Q: The target is the YdhG-like domain-containing protein from Companilactobacillus mishanensis: MNALQTYIKRFDDDKDKQLAIKMNDIISEVLPDAEVRISYDLVGYFQPKQICFFGIQSKHIGFYPTNKPIAEFADEIQSYLSGKTTLRFPKNEDKIPVDLIQRIAVYNLNN

The starting antibody Fv, numbered sequentially along each chain, is: VH: EVQLEESGPELVRPGTSVKISCKASGYTSDDDAMGWVKQRPGHGFEWIGDIYPAIGRTTNNEKFRGKAILTADTSSSTAYMQLSSLTSEDSAVYFCARRNIVDYDKVYWGQGTSVTVSS VL: DIVLTQAAFSNPVTLGASASISCRSSKSLLSDNGRNELYWYLQKPGQSPQLLIYQASNRASGAPDRFSGSGSGTDFTLRISRVEAEDVGVYYCAQGLNDKVTFGGGTKLEIK

In silico complex, binder last:
Amino acid sequence: MNALQTYIKRFDDDKDKQLAIKMNDIISEVLPDAEVRISYDLVGYFQPKQICFFGIQSKHIGFYPTNKPIAEFADEIQSYLSGKTTLRFPKNEDKIPVDLIQRIAVYNLNN
Amino acid sequence: EVQLEESGPELVRPGTSVKISCKASGYTSDDDAMGWVKQRPGHGFEWIGDIYPAIGRTTNNEKFRGKAILTADTSSSTAYMQLSSLTSEDSAVYFCARRNIVDYDKVYWGQGTSVTVSS
Amino acid sequence: DIVLTQAAFSNPVTLGASASISCRSSKSLLSDNGRNELYWYLQKPGQSPQLLIYQASNRASGAPDRFSGSGSGTDFTLRISRVEAEDVGVYYCAQGLNDKVTFGGGTKLEIK
């Protein structure tokens, strides 16, 4: 059983499971060779260094891009930023900023 | 090579707090985690928790919830652990350990900090 | 809640002989990625712990080649071929499953 399958078992709500699958699809599309593992209670992507993490929370989707892209993407992430390095997205598939997530993931892989 | 230097021994009174530091020197990686471990004579090792500064997350042993607070200053390569509400059961040697979360061969330990809580 | 059990003392061993140290886990240490999250450390008298074996069977780069690890799931063994005087100390197994750590109680290696 892979890490994503293990992660989604924690949820009773099918919407939460579907959001986790969607987030993994988004990130894995641009990181097809990354190792996916549960780390710090999040789904983490490594190739071989950490790239990014996500977690489905009770009221939001948490995206944890590390501190690396924060200055580079400052203008685009401002409305999602919580604290110094956490991005919060609505729990609505249509409102997930797919292009932004993917550009951040590629930036972290390459830098 | 990475070397970890912990702050010196502490002799403190019950009910007070103490803050232990762990400074890394040499080559370090941005995907390292800093952990803390308690050792008492005859009790072996107890893991307290880890801090992973790159994502601002900690993982803690439930037994130390409310007892230990882990922080880090990445600009100085220094991790901290604050112990509060000290009792004689907190008297121990406290080790910091720096580990790479990708390369499991890369684990480094500090020299240990002795904390003695006097009655 | 994972408990690691070790005997407090090894059988005394003569210099140059082999020694084995066992560690038993209350739960399987096999991770979702198929790796056993079991680690072996040596603490020599007055020193910090030193990693010997990671993920059950991989020798750490700082560990002498006479150290080896084996086992899977719940039962693990550290073997020391050709024991030397500097191998004296306490050997700890530790588990790191799901980013949580527990340690065994330690096994003291004794030389006859």

A: All structures and binding effects here are computed predictions, not measurements.

Q: In CDR-L1, VL D32 hydrogen-bonds and packs with target T6, while VL D99 in CDR-L3 bonds to the backbone of target Y40. Would VL D32S + D99N tighten or loosen the predicted grip?

A: Tighten it, so this design becomes the parent sequence. VL S32 rests against target N2 and bonds to the A3 backbone. VL N99 bonds to target S39 and packs against Y40. Neutral polar groups may be easier to bury here than carboxylates, though neither edit can be credited alone.

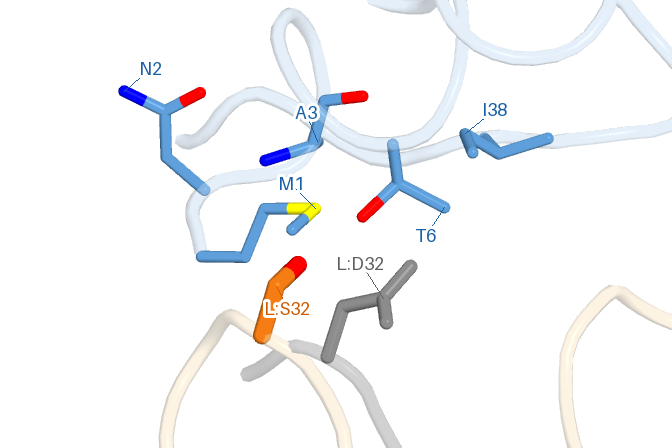
VL D32S near target N2, A3 and T6, with the old side chain gray, the new one orange and target residues blue. Dashes in these pictures mark polar contacts in a single prediction; the text counts only contacts that most of the models share.

Q: VH R57 in CDR-H2 bonds to the target's Y40 backbone and leans on L42. True or false: VH R57K strengthens predicted binding.

A: False; predicted binding gets much weaker, and no reliable pose emerges. Lysine keeps the charge but lacks arginine's broad hydrogen-bonding tip, which this particular parent sequence may depend on.

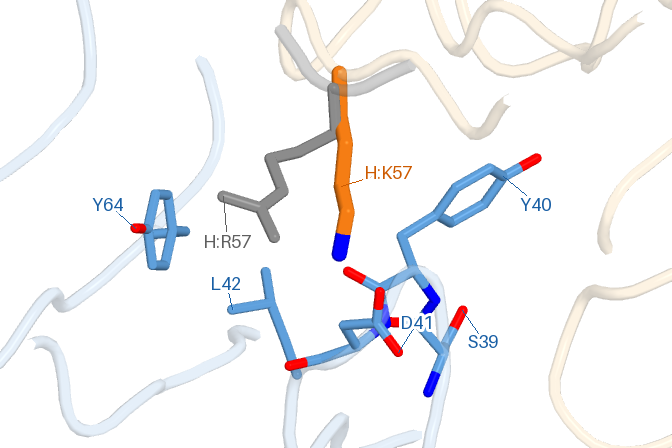
VH R57K, laid onto the parent's pose, near target Y40, L42 and Y64.

Q: I'm thinking about VH R57N, at that same contact with target Y40 and L42. Worth it?

A: Probably not; binding is predicted to fall sharply, again with an uncertain pose. Asparagine can form hydrogen bonds but may be too short to reach these partners. Arginine stays.

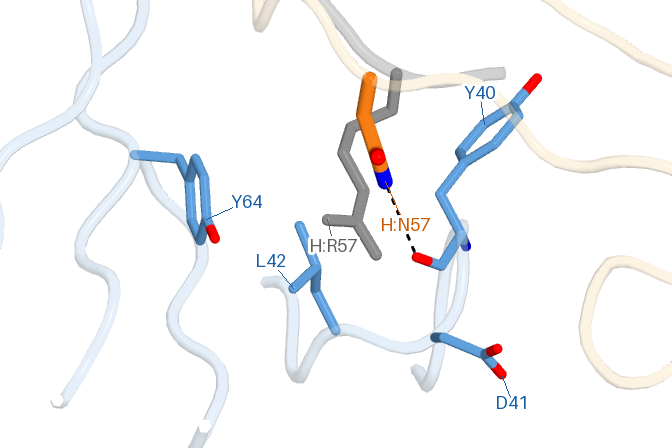
VH R57N near target Y40, D41, L42 and Y64.

Q: VH I101 in CDR-H3 touches target F46 and bonds to R37 through its own backbone. Would the VH I101L variant outcompete the parent sequence?

A: Yes, by a wide predicted margin, and it becomes the new parent sequence. The R37 bond remains, although the F46 contact drops out in this model. VH D50 and VL N98 now pack against target Y40, with VL N98 adding a backbone-to-backbone bond. Moving the side chain's branch outward may let the surrounding loops settle around that tyrosine.

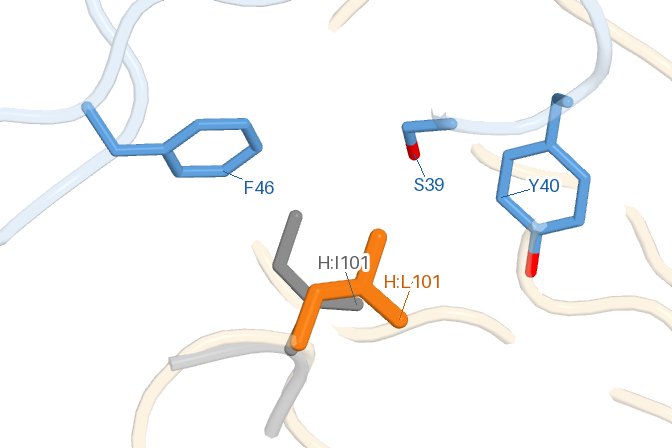
VH I101L near target S39, Y40 and F46.

Q: VH D31 in CDR-H1 only grazes target K49 and Q50, and VH Y104 in CDR-H3 bonds to target R37. Would VH D31G + Y104A bind better or worse?

A: Neither; it is predicted to bind about the same and is not carried forward. VH G31 still brushes Q50, VH A104 has no lasting contact, and VH R57 gains packing against target Y40. Both old side chains may contribute little in this parent, or the effects may cancel.

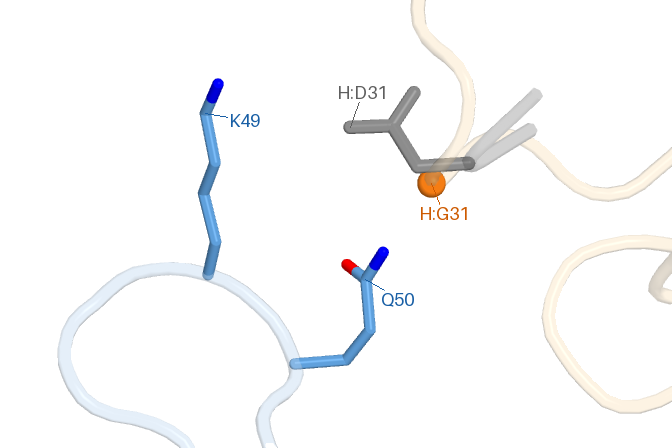
VH D31G near target K49 and Q50.

Q: VL N99 bonds to target S39 and lies against Y40. Does the VL N99Y variant hold on more tightly?

A: Seemingly not; its predicted grip loosens greatly, and its placement is unreliable. A bulky ring probably cannot fit where the small amide sits, so asparagine stays.

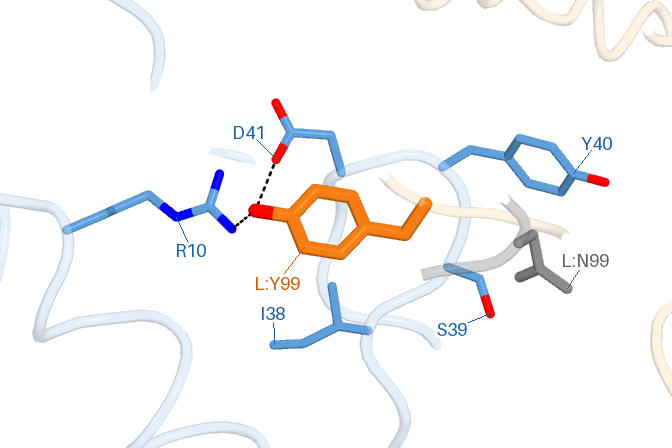
VL N99Y near target I38, S39, Y40 and D41.

Q: VH G56 in CDR-H2 skims target T85, and VH L101 has its backbone bond to target R37. Would VH G56Y + L101N tighten or loosen the grip?

A: Loosen it considerably, by prediction, so both edits are dropped. VH Y56 finds no stable partner. VH N101 keeps the R37 bond and touches target Y40, but VH D50 and VL N98 lose hydrogen bonds to that tyrosine. Replacing glycine may strain the loop, or a polar amide may suit position 101 poorly.

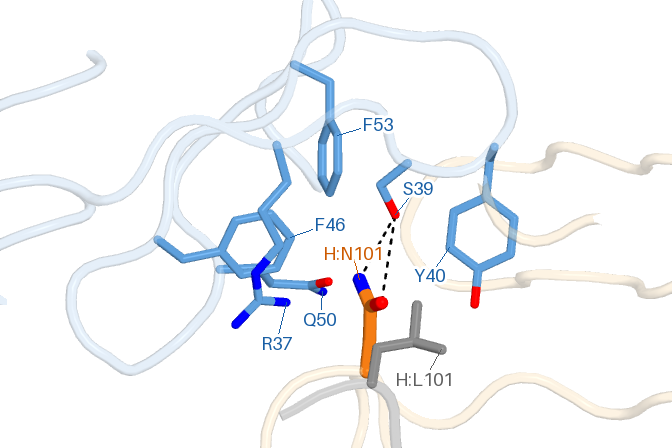
VH L101N near target R37, Y40 and F46.

Q: VH Y52 in CDR-H2 sits against target Y40 and F53. True or false: VH Y52L strengthens predicted binding.

A: True, predicted binding improves, and the edit joins the parent sequence. Leucine keeps both contacts. VH D30 and D31 gain hydrogen bonds with target Q50, and VH D31 packs against K49, while VH V102 leaves F46 and VL N98 stops packing on Y40. The smaller hydrophobic side chain may let CDR-H1 approach more closely.

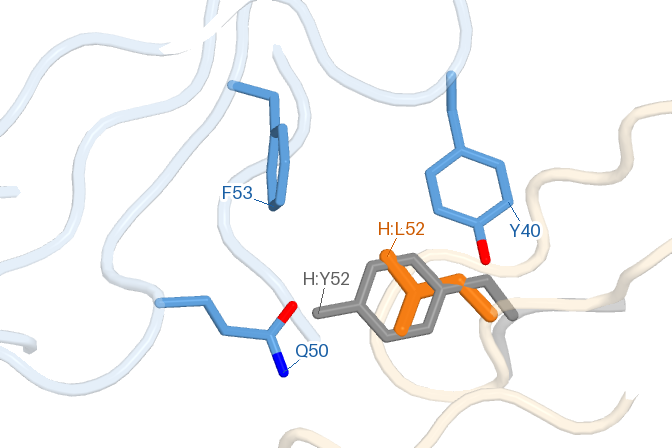
VH Y52L near target Y40, Q50 and F53.

Q: VH R57 now bonds to target Y64 and the Y40 backbone, and packs against Y40 and L42. Is VH R57K worth it in this parent sequence?

A: Not for binding; little change is expected, and arginine stays. Lysine keeps the packing but loses both hydrogen bonds. The same edit was predicted to be very costly earlier, so the contacts acquired since may make the interface less dependent on this residue.

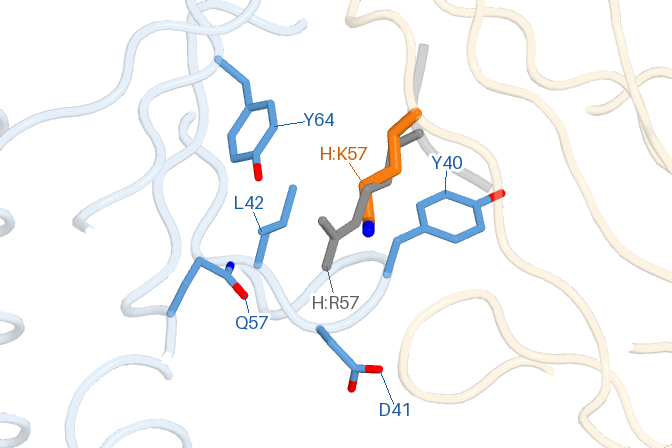
VH R57K near target Y40, L42 and Y64.

Q: VL R35 in CDR-L1 forms a salt bridge with target E35, though it lies near the like-charged R37. VL K100 in CDR-L3 forms one with target D41. Would VL R35Y + K100R outcompete the parent sequence?

A: No, it is predicted to lose, and is set aside. VL R100 preserves the D41 bridge, but VL Y35 hardly reaches E35, and VL N98 stops packing against D41. Losing the E35 bridge may cost more than relieving the repulsion gains, though the edits are not separated.

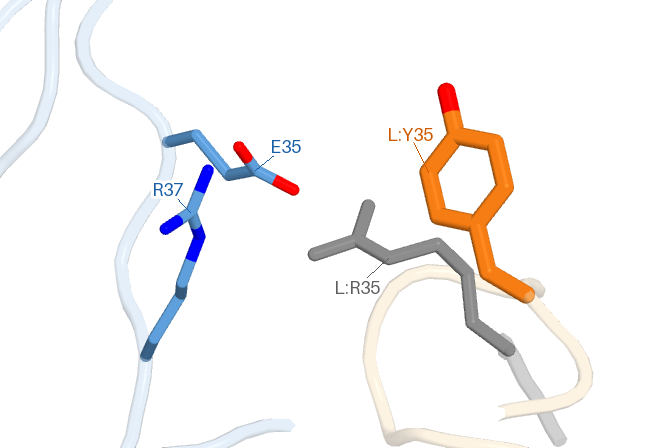
VL R35Y near target E35 and R37.

Q: VL S32 rests against target N2 and A3. Would VL S32Y bind better or worse?

A: Worse than the parent sequence, the model suggests, so serine stays. Tyrosine keeps those contacts, reaches target R37 and bonds to the I38 backbone. However, VL N33 loses its bond to the target's V36 backbone, and VL N98 loses those to the Y40 and D41 backbones. The ring seems to win its own contacts by displacing its neighbours.

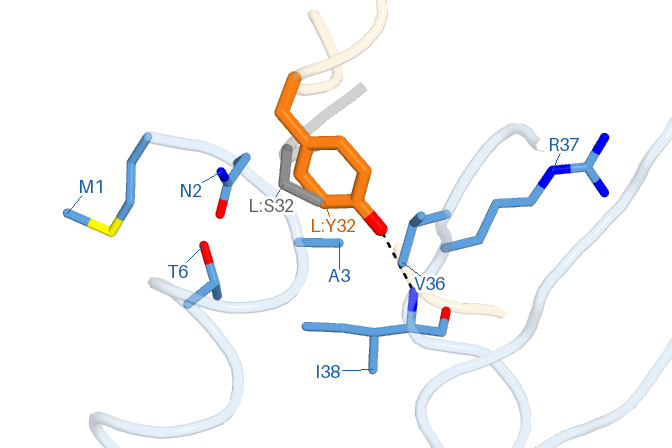
VL S32Y near target N2, A3, R37 and I38.

Q: In CDR-H2, VH A54 shares a backbone-to-backbone bond with target N67, and VH T59 touches target Y40. Does VH A54T + T59S hold on more tightly?

A: Seemingly yes; the predicted grip improves, and both edits enter the parent sequence. VH T54 keeps the N67 bond, adds one to target Q50 and packs against Q50 and T66. VH S59 still touches Y40. Threonine's hydroxyl and methyl plausibly suit this partly polar spot, but its share of the gain is not isolated.

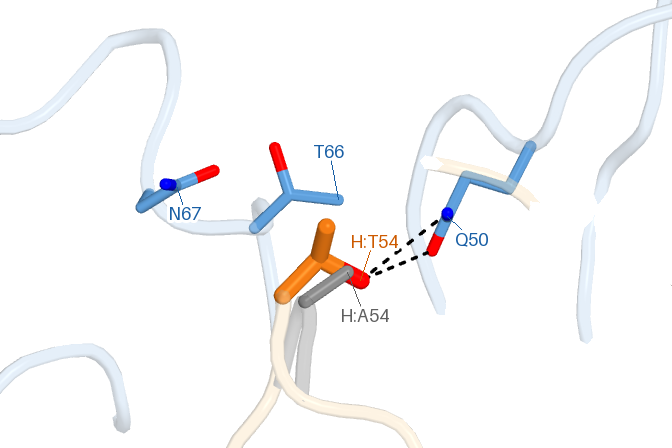
VH A54T near target Q50, T66 and N67.

Q: VH L101 now packs against target F46 as well as bonding to R37, and VH Y104 also bonds to R37. Would VH L101F + Y104N tighten or loosen the grip?

A: Loosen it greatly, in the prediction, so neither is kept. VH F101 touches target Y40 and F46, but both R37 bonds disappear, as do bonds from VH D30 and D31 to target Q50. Since an earlier design tolerates losing VH Y104, crowding by phenylalanine is a reasonable suspect, though unproven.

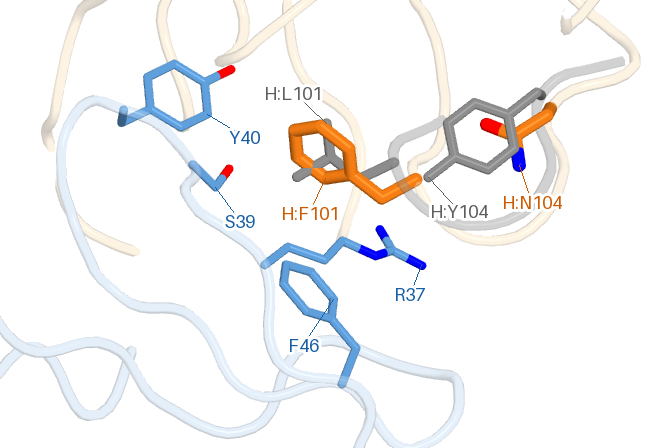
VH L101F + Y104N near target R37, Y40 and F46.

Q: The backbone of VH D30 in CDR-H1 bonds to target Q50, and VH L52 packs against target Y40 and F53. True or false: VH D30T + L52F strengthens predicted binding.

A: False; predicted binding gets far weaker, and the parent sequence stands. VH F52 keeps both contacts and adds Q50, but VH T30 only brushes Q50, and VH D31 loses its K49 contact and its bond to the Q50 backbone. This roughly reverses the gains from VH Y52L, suggesting that a ring here holds CDR-H1 away, although VH D30T may contribute.

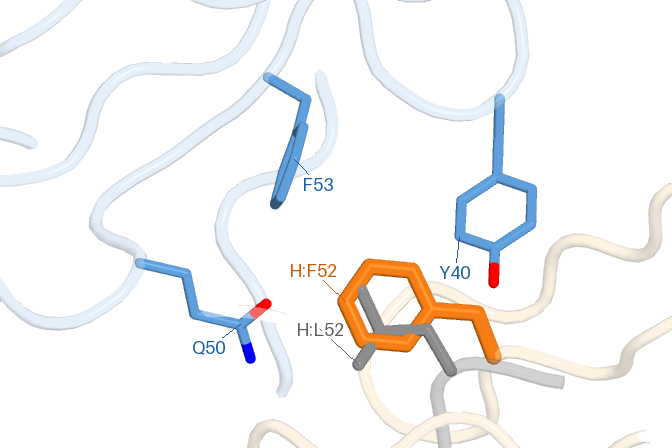
VH L52F near target Y40, Q50 and F53.

Q: VH D50 in CDR-H2 both packs and hydrogen-bonds with target Y40. What about VH D50I, is it worth it?

A: Probably not; a large drop in binding is predicted, so aspartate stays. Isoleucine still touches Y40 but cannot bond to it. VH R57 also loses its bond to the Y40 backbone, and VH T54 its packing against target Q50 and T66. The tyrosine apparently needs a polar partner here to keep the loop aligned.

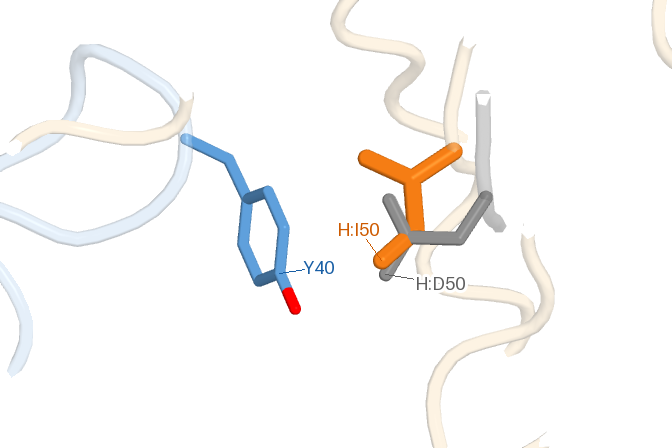
VH D50I beside target Y40.

Q: VH I55 in CDR-H2 nestles against target F53, Y64 and T66, while VH R99 in CDR-H3 is only marginally in contact with target Y40. Would VH I55L + R99P outcompete the parent sequence?

A: No, it is predicted to lose badly, and is discarded. The binder shifts position, VH L55 retains only Y64, and VH P99 has no persistent contact. CDR-H1 rearranges its Q50 bonds and reaches target N67. Leucine may fit this patch poorly, or proline may distort CDR-H3.

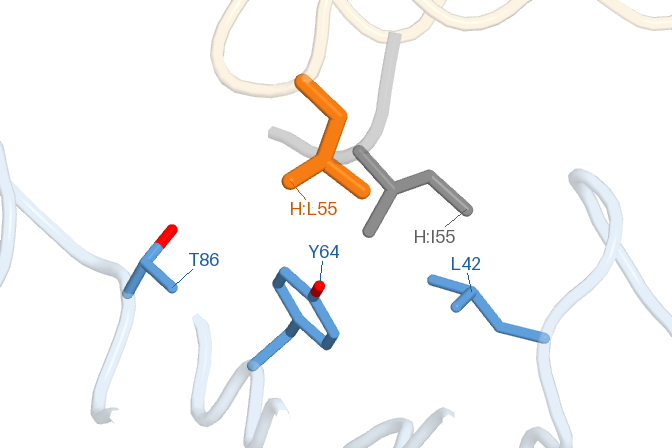
VH I55L, with the old binder laid onto the new pose, near target L42, Y64 and T86.

Q: VH D31 packs against target K49 and bonds to both the backbone and side chain of Q50. Would VH D31L bind better or worse?

A: Much worse than the parent sequence, by prediction, so it is not adopted. Leucine makes no sustained contact. VH D30 and T54 also lose contacts with Q50, and VH L52 leaves target F53. Glycine was tolerated when this position merely grazed the target, but aspartate now seems to support a polar network that leucine cannot join.

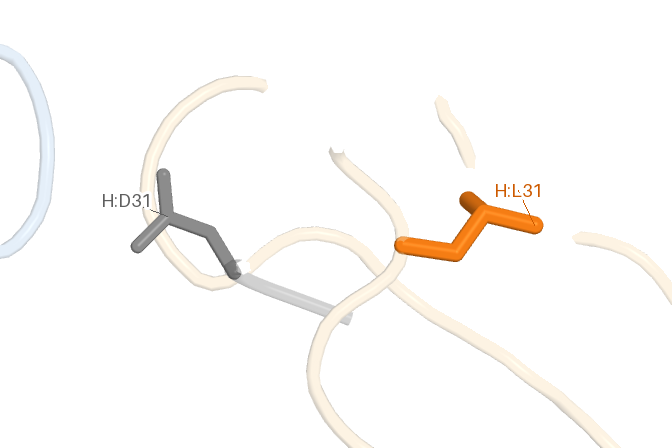
VH D31L, with the old binder laid onto the new pose and no target residue close enough to draw.

Q: Which design comes out best overall?

A: The one carrying VH Y52L + A54T + T59S + I101L and VL D32S + D99N. It is predicted to bind far better than the start, with a confidently modelled interface: VH: EVQLEESGPELVRPGTSVKISCKASGYTSDDDAMGWVKQRPGHGFEWIGDILPTIGRTSNNEKFRGKAILTADTSSSTAYMQLSSLTSEDSAVYFCARRNLVDYDKVYWGQGTSVTVSS VL: DIVLTQAAFSNPVTLGASASISCRSSKSLLSSNGRNELYWYLQKPGQSPQLLIYQASNRASGAPDRFSGSGSGTDFTLRISRVEAEDVGVYYCAQGLNNKVTFGGGTKLEIK

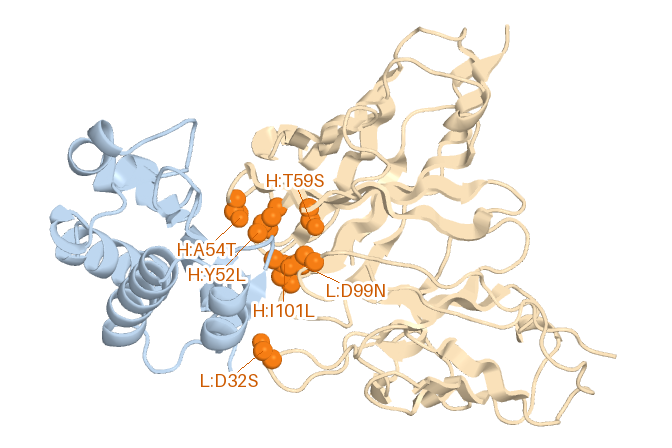
The whole final complex, with the target pale blue, the binder pale orange and side chains that differ from the start as orange spheres.

Q: What does this target want from a binder?

A: The predictions favor surrounding target Y40 with both polar and nonpolar partners: aspartate at VH 50, leucine at VH 52 and asparagines at VL 98 and 99. Arginine is the safest choice at VH 57, where lysine passes in only one setting. Leucine at VH 101 and isoleucine at VH 55 cover the aromatic surface of target F46, F53 and Y64.

Around target Q50, the models favor hydrogen bonds from the VH D30 backbone, VH D31 and VH T54. On the light chain, they favor a small serine at VL 32 and positive charges at VL 35 and 100, facing target E35 and D41.

They argue against rings at VL 32, VL 99 and VH 52, and less certainly VH 101, and against hydrophobic replacements for VH D31 or D50. An added contact is a poor trade when it breaks the neighbouring hydrogen bonds.